# Minibinder variants against a Microbacterium glutaredoxin-like domain

Target, a glutaredoxin-like domain from Microbacterium: MITLTLIGKPDCHLCDVASDVVDAVVAELPDALAEDMEITELSILDNPALYEKYWEKIPVLLIDGELHGHWRISPDRLRDALAEKAAGSSTTAGAGTAAAALAQESAEAQDSPAQD

Starting binder: GRNILGELNFFRYPEAAAFEYYRKKHAALLEAARRSGDPRVRREAFRRVWKAIKIINLRSARRLGASEEEMEEIARRMRARIEAFYEVVFLAQ

Backbone model:
Amino acid sequence: MITLTLIGKPDCHLCDVASDVVDAVVAELPDALAEDMEITELSILDNPALYEKYWEKIPVLLIDGELHGHWRISPDRLRDALAEKAAGSSTTAGAGTAAAALAQESAEAQDSPAQD
Amino acid sequence: GRNILGELNFFRYPEAAAFEYYRKKHAALLEAARRSGDPRVRREAFRRVWKAIKIINLRSARRLGASEEEMEEIARRMRARIEAFYEVVFLAQ
């Protein structure tokens, strides 16, 4: 399961745009992967810890709790990151994740077949 | 598709009919949120429903062959309707 967390606030145009980018990218994913994802949007106005940490940086996108990007989210970078996470979560046992992910990224265009 | 927007469930019907369809489809979550009386709870539940509707329609658009530009336009057109749908769900009912 991959968790996407978008941190923003109401009445934030950049946050709306980032949400649309995330949703469009998720809509392109194979059904099996998309069904195994959790997408959460949080407001800094509802959580003082989020406000203190992120108020200058929203919108912020986290993937599995790790910072992916902020302000403007690139669809291509997000697609690449999700493909890397999907491949890593299914194949990497005990290996160093950064090195495995880099090797996987260069090899893995064919390992995610498009299916109904 | 040549008219991808018009083939999407959110847009193929008159606005009021599309809104009523999605309100009924998500009625349990939306009614639970309405009963709380807390506007923050209502807005949060609404945005969850809205996100689900948006993703389903964008997926349909991509399956119909939407380009990147068409996906952006569809998302923009849906965003333009978000407050009107909120009003139908929580303020008119």
């Amino acid at each position: 399961m991959i968790t996407l967390t978008l941190i923003g606030k109401p009445d934030c145009h950049l946050c709306d745009v980032a949400s649309d980018v995330v949703d469009a990218v998720v809509a392109e994913l194979p059904d099996a992967l998309a069904e195994d994802m959790e997408i959460t949007e949080l407001s800094i106005l509802d959580n003082p810890a989020l406000y203190e940490k992120y108020w200058e940086k929203i919108p912020v996108l986290l993937i599995d709790g790790e910072l992916h990007g902020h302000w403007r989210i690139s669809p291509d970078r997000l697609r690449d990151a999700l493909a890397e996470k999907a491949a890593g979560s299914s194949t990497t046992a005990g290996a160093g994740t950064a090195a495995a992910a880099l090797a996987q990224e260069s090899a893995e265009a064919q390992d995610s077949p498009a299916q109904d | 598709g040549r008219n991808i927007l018009g083939e999407l469930n959110f847009f193929r019907y008159p606005e009021a009919a599309a809104f009523e369809y999605y309100r009924k489809k998500h009625a349990a979550l939306l009614e639970a949120a309405r009963r709380s009386g807390d506007p923050r709870v209502r807005r949060e539940a609404f945005r969850r429903v809205w996100k689900a509707i948006k993703i389903i329609n964008l997926r349909s658009a991509r399956r119909l062959g939407a380009s990147e530009e068409e996906m952006e336009e569809i998302a923009r057109r849906m965003r333009a309707r978000i407050e009107a749908f909120y009003e139908v769900v929580f303020l008119a009912q």

All structures and changes in binding here are computed, not measured.

## K51R

Swap in K51R and the binder is predicted to bind more strongly, making this mutant the running best. On binder helix 2, K51 lies against target D23, I39 and E41 and forms salt bridges with both acids. Arginine keeps all of this and adds a hydrogen bond to target S19, while the pose shifts and binder R47 pairs with target E41. The broader guanidinium group plausibly suits this acidic patch.

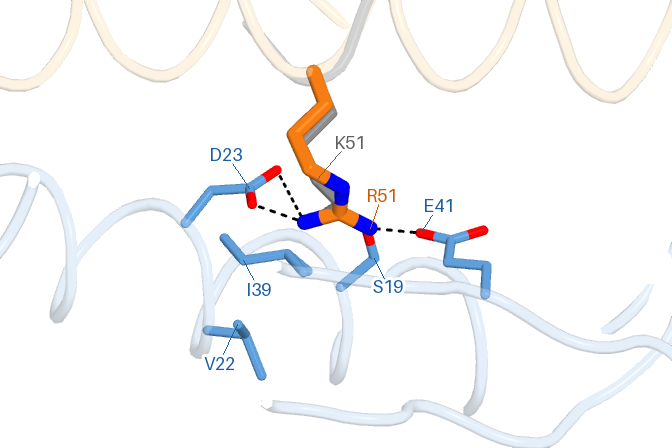
K51R, with the old side chain in gray, the new in orange, and target S19, V22, D23, I39 and E41 in blue. Each close-up shows one of several predicted models, with close polar atoms joined by dashes; the discussion ignores those that don't recur across predictions.

## R51I

The R51I mutant is expected to bind far less tightly than the running best. No reliable bound arrangement emerges. Short, uncharged isoleucine cannot form the salt bridges to target D23 and E41, which probably anchor the helix.

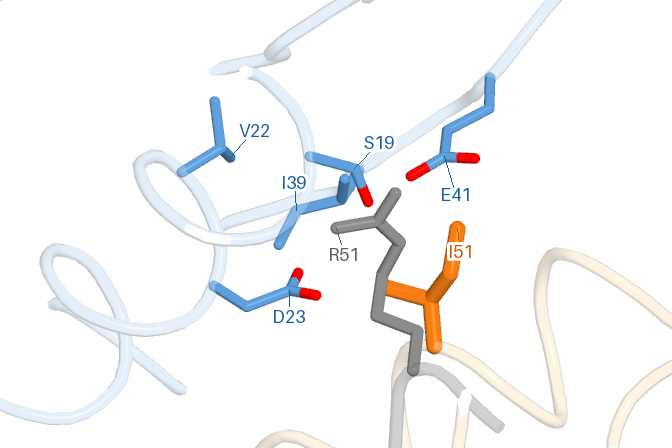
R51I beside target S19, D23, I39 and E41.

## I55L

Carrying I55L, the binder is modelled to bind worse than the running best. I55, on helix 2, rests against target D23, V26 and A27, whereas leucine misses A27. The two side chains are equal in size, so the branching pattern seems to matter.

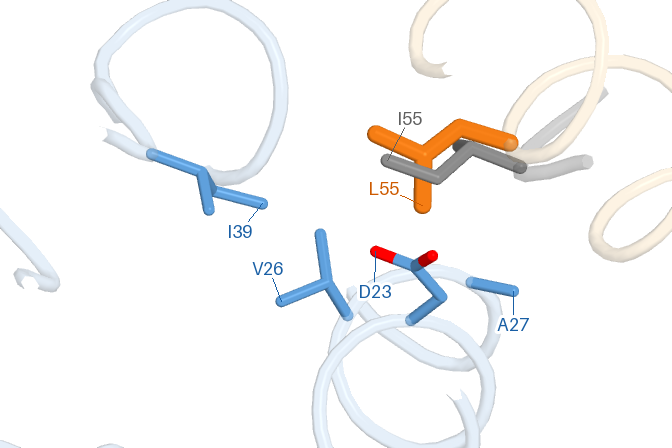
I55L with target D23, V26, A27 and I39.

## R59E

The computed interface for R59E is far worse than that of the running best. R59, on helix 2, touches target A27 and pairs with target D31, but the mutant cannot be placed with confidence. Glutamate presumably turns that attraction into repulsion.

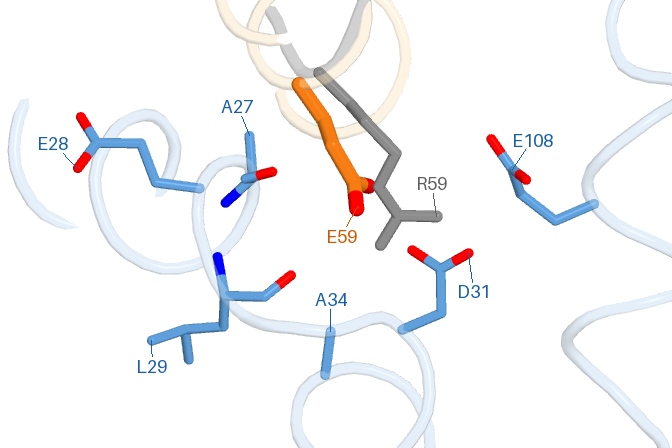
R59E near target A27, E28 and D31.

## L58P

The L58P mutant is predicted to bind much less strongly. L58 sits against target D23 and A24, and with proline no dependable complex forms. Proline offers less packing surface and probably distorts helix 2.

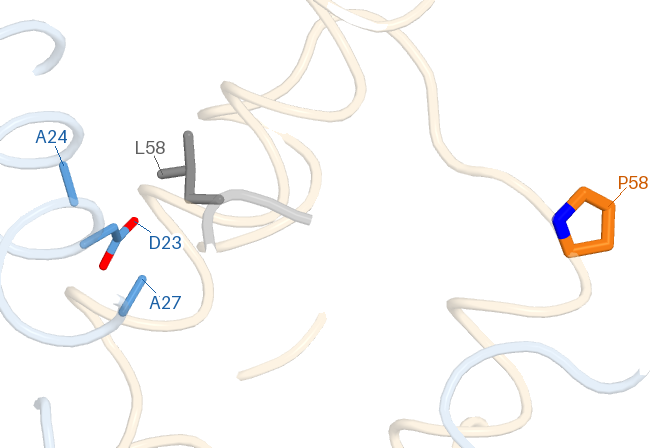
L58P with target D23, A24 and A27.

## R59K

Swap in R59K and predicted binding ends up weaker. Lysine keeps the charge but only grazes target A27 and D31, so the salt bridge goes. Binder R51 also loses its hydrogen bond to target S19, though binder R79 gains one to the backbone of target D16. Arginine's longer reach appears to count here.

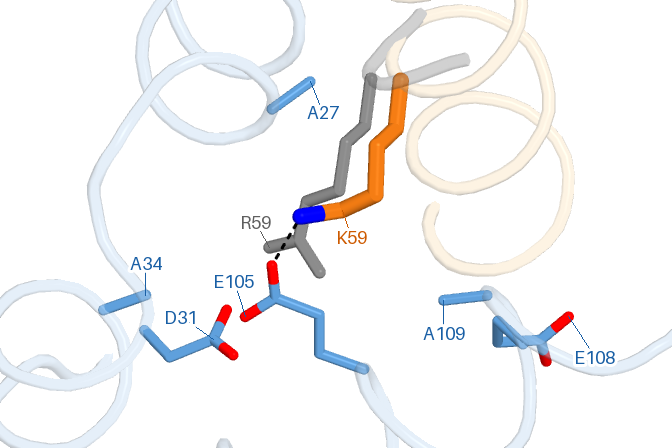
R59K near target A27, D31 and A34.

## R63H

The R63H mutant is expected to bind less tightly than the running best. Neither side chain at this helix 2 position holds a lasting contact with the target. The effect may be indirect: the pose shifts, and binder R47 and L58 lose their packing against target E41 and A24, respectively.

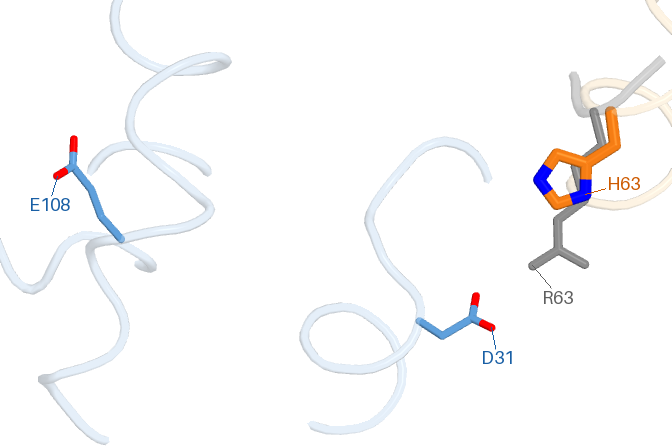
R63H with target D31 and E108.

## R40E

Carrying R40E, the binder is modelled to bind far worse than the running best, with no trustworthy pose. R40, on helix 2, has no stable target partner, so contacts do not explain this. Added negative charge may be unfavorable against so acidic a target.

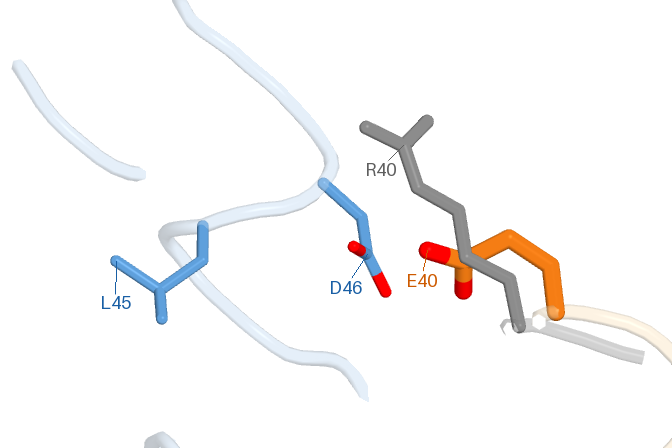
R40E with target L45 and D46.

## R59M

The interface for R59M is predicted to be worse than that of the running best. Methionine still meets target A27 but cannot pair with target D31. The pose shifts, and binder R47 loses its salt bridge to target E41. Packing alone seems insufficient at position 59.

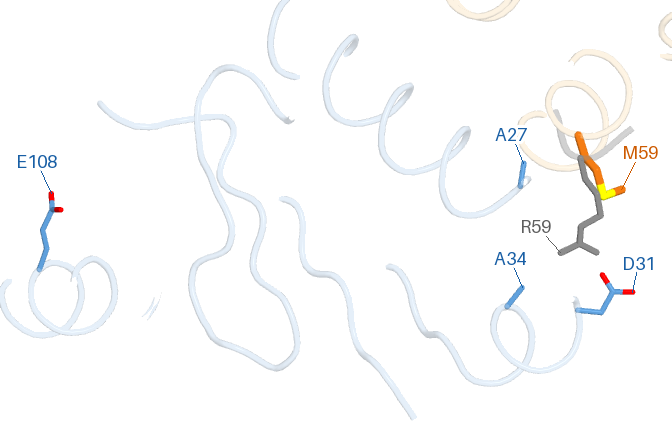
R59M near target A27, D31 and A34.

## R51P

The R51P mutant is expected to bind much less strongly, and its placement is uncertain. Proline cannot supply arginine's bonds to target S19, D23 and E41, and it may also kink the helix.

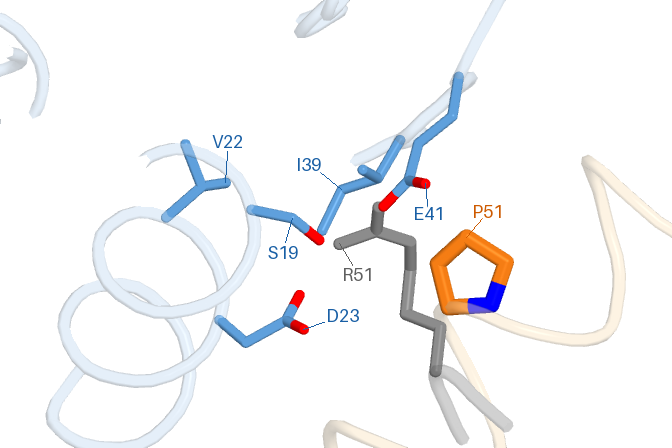
R51P beside target S19, D23, I39 and E41.

## Y21R

Swap in Y21R and the binder ends up far weaker in the prediction. Y21, on helix 1, lies against D111, S112 and P113 near the target's C-terminus, while the mutant finds no convincing pose. The ring may matter for those contacts or for the binder's own fold.

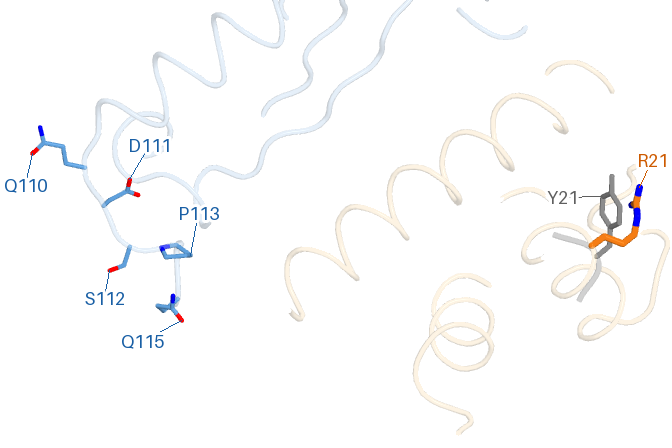
Y21R with target D111, S112 and P113.

## K54Y

The K54Y mutant is computed to bind far less tightly than the running best. K54, on helix 2, bridges target D20 and D23, and tyrosine yields no reliable complex. A bulky neutral ring is probably a poor match for two carboxylates.

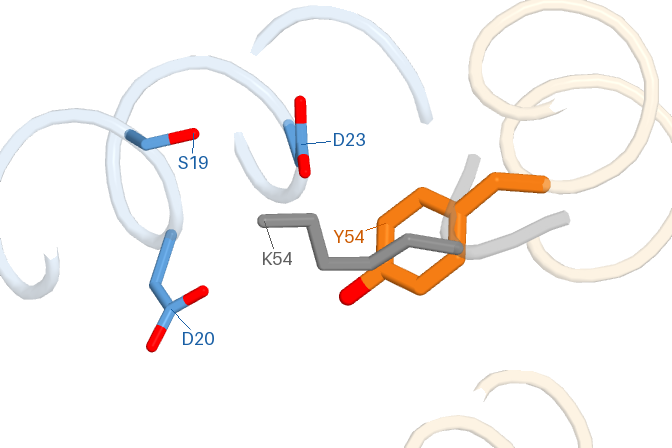
K54Y beside target S19, D20 and D23.

## R43M

Carrying R43M, the binder is predicted to bind about like the running best, and the replacement is not kept. R43, on helix 2, only brushes target D46, and methionine has no steady partner. The pose shifts and binder R47 and L58 lose some packing, apparently at little cost.

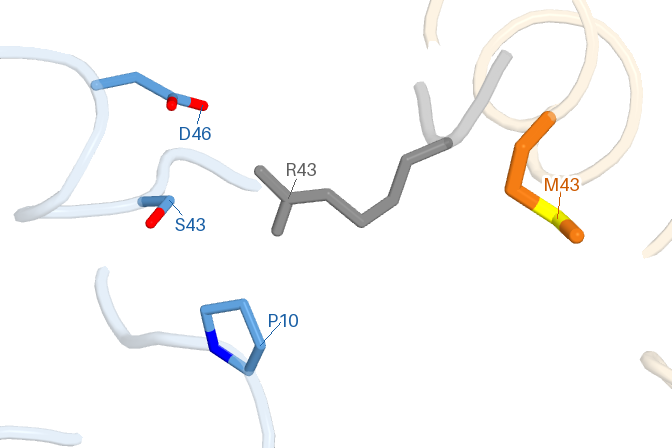
R43M with target P10, S43 and D46.

## R51V

The modelled interface for R51V is far worse than that of the running best, and no clear binding mode appears. Like isoleucine, valine is short and uncharged, which again suggests that target D23 and E41 need a long, positive partner.

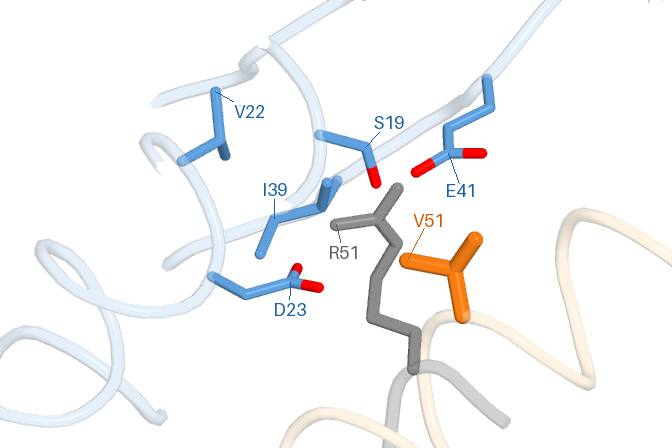
R51V beside target S19, D23, I39 and E41.

## L58F

The L58F mutant is predicted to bind much more strongly and becomes the running best, now K51R/L58F. Phenylalanine keeps leucine's contacts with target D23 and A24 and extends to D20. Its ring probably covers the target helix more fully, outweighing two losses: binder R51's hydrogen bond to target S19 and binder M71's contact with target A24.

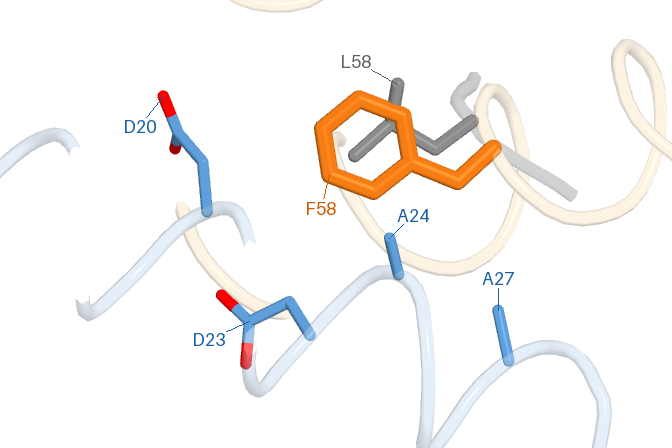
L58F with target D20, D23, A24 and A27.

## K54R

Swap in K54R and computed binding ends up far weaker. Arginine retains lysine's hydrogen bond to target S19 and its salt bridges to target D20 and D23, but no longer packs against D23. That small change hardly explains so large a drop, though the wider head group may fit poorly.

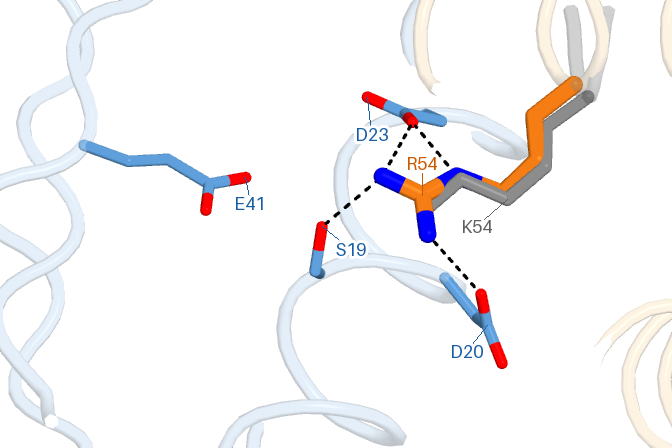
K54R beside target S19, D20, D23 and E41.

## I82R

The I82R mutant is expected to bind more tightly than the running best, and the replacement is carried forward. I82, on helix 3, makes no lasting target contact, whereas arginine forms a salt bridge with target D16 as the pose shifts. The gain plausibly comes from extending the charge pairing along the target helix.

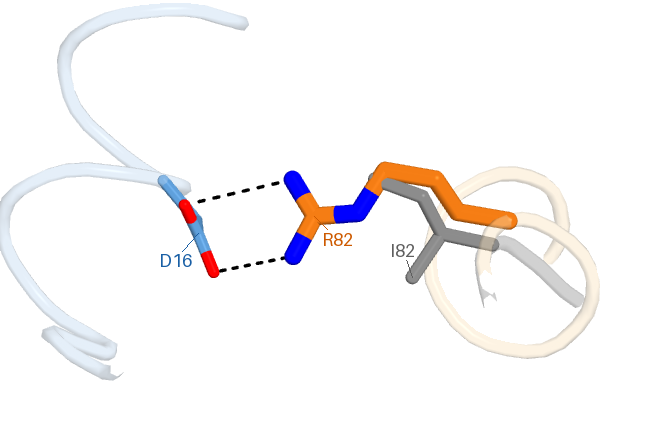
I82R with target D16.

## E44V

Carrying E44V, the binder is modelled to bind much like the running best, so E44 stays. Neither residue at this helix 2 position engages the target steadily. The pose shifts and binder Y13 meets target P113, with no evident benefit.

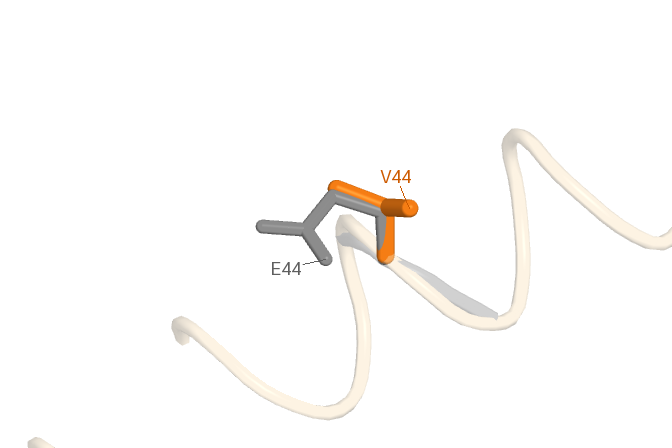
E44V, with no target residue near enough to be drawn.

## The resulting design

The best design overall is K51R/L58F/I82R, which has a confidently modelled interface and is predicted to bind far better than the start.

Final sequence: GRNILGELNFFRYPEAAAFEYYRKKHAALLEAARRSGDPRVRREAFRRVWRAIKIINFRSARRLGASEEEMEEIARRMRARREAFYEVVFLAQ

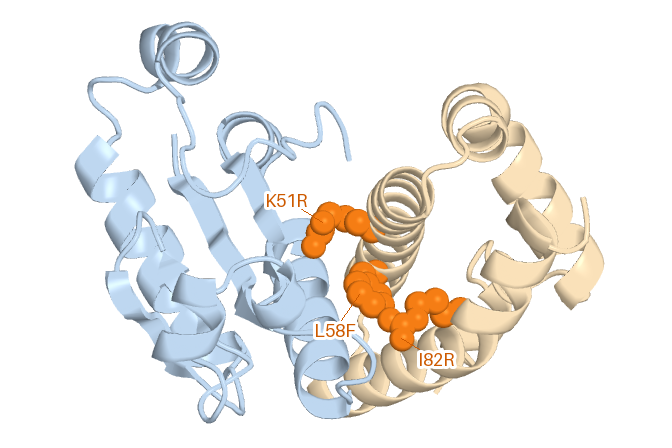
The final complex, with the target in pale blue, the binder in pale orange and the K51R/L58F/I82R side chains as orange spheres.

## What this target wants from a binder

The predictions favor positive side chains on binder helices 2 and 3, each matched to acids on the target. Arginine is preferred at 51 for target D23 and E41, at 59 for target D31, and at 82 for target D16. Lysine is preferred at 54 for target D20 and D23, so the two basic residues are not interchangeable. Among these charges, the predictions favor close packing, with phenylalanine at 58 over target D20, D23 and A24, and isoleucine at 55 against target A27. Binder R62, E68 and R79 add salt bridges to target E28, R79 and D20, respectively, although no mutant tests them.

The predictions disfavor neutral residues at binder positions 51, 54 and 59, glutamate at 40 or 59, and proline in helix 2. They also favor keeping binder Y21 and R63, for less clear reasons, while positions 43 and 44 tolerate the replacements tried.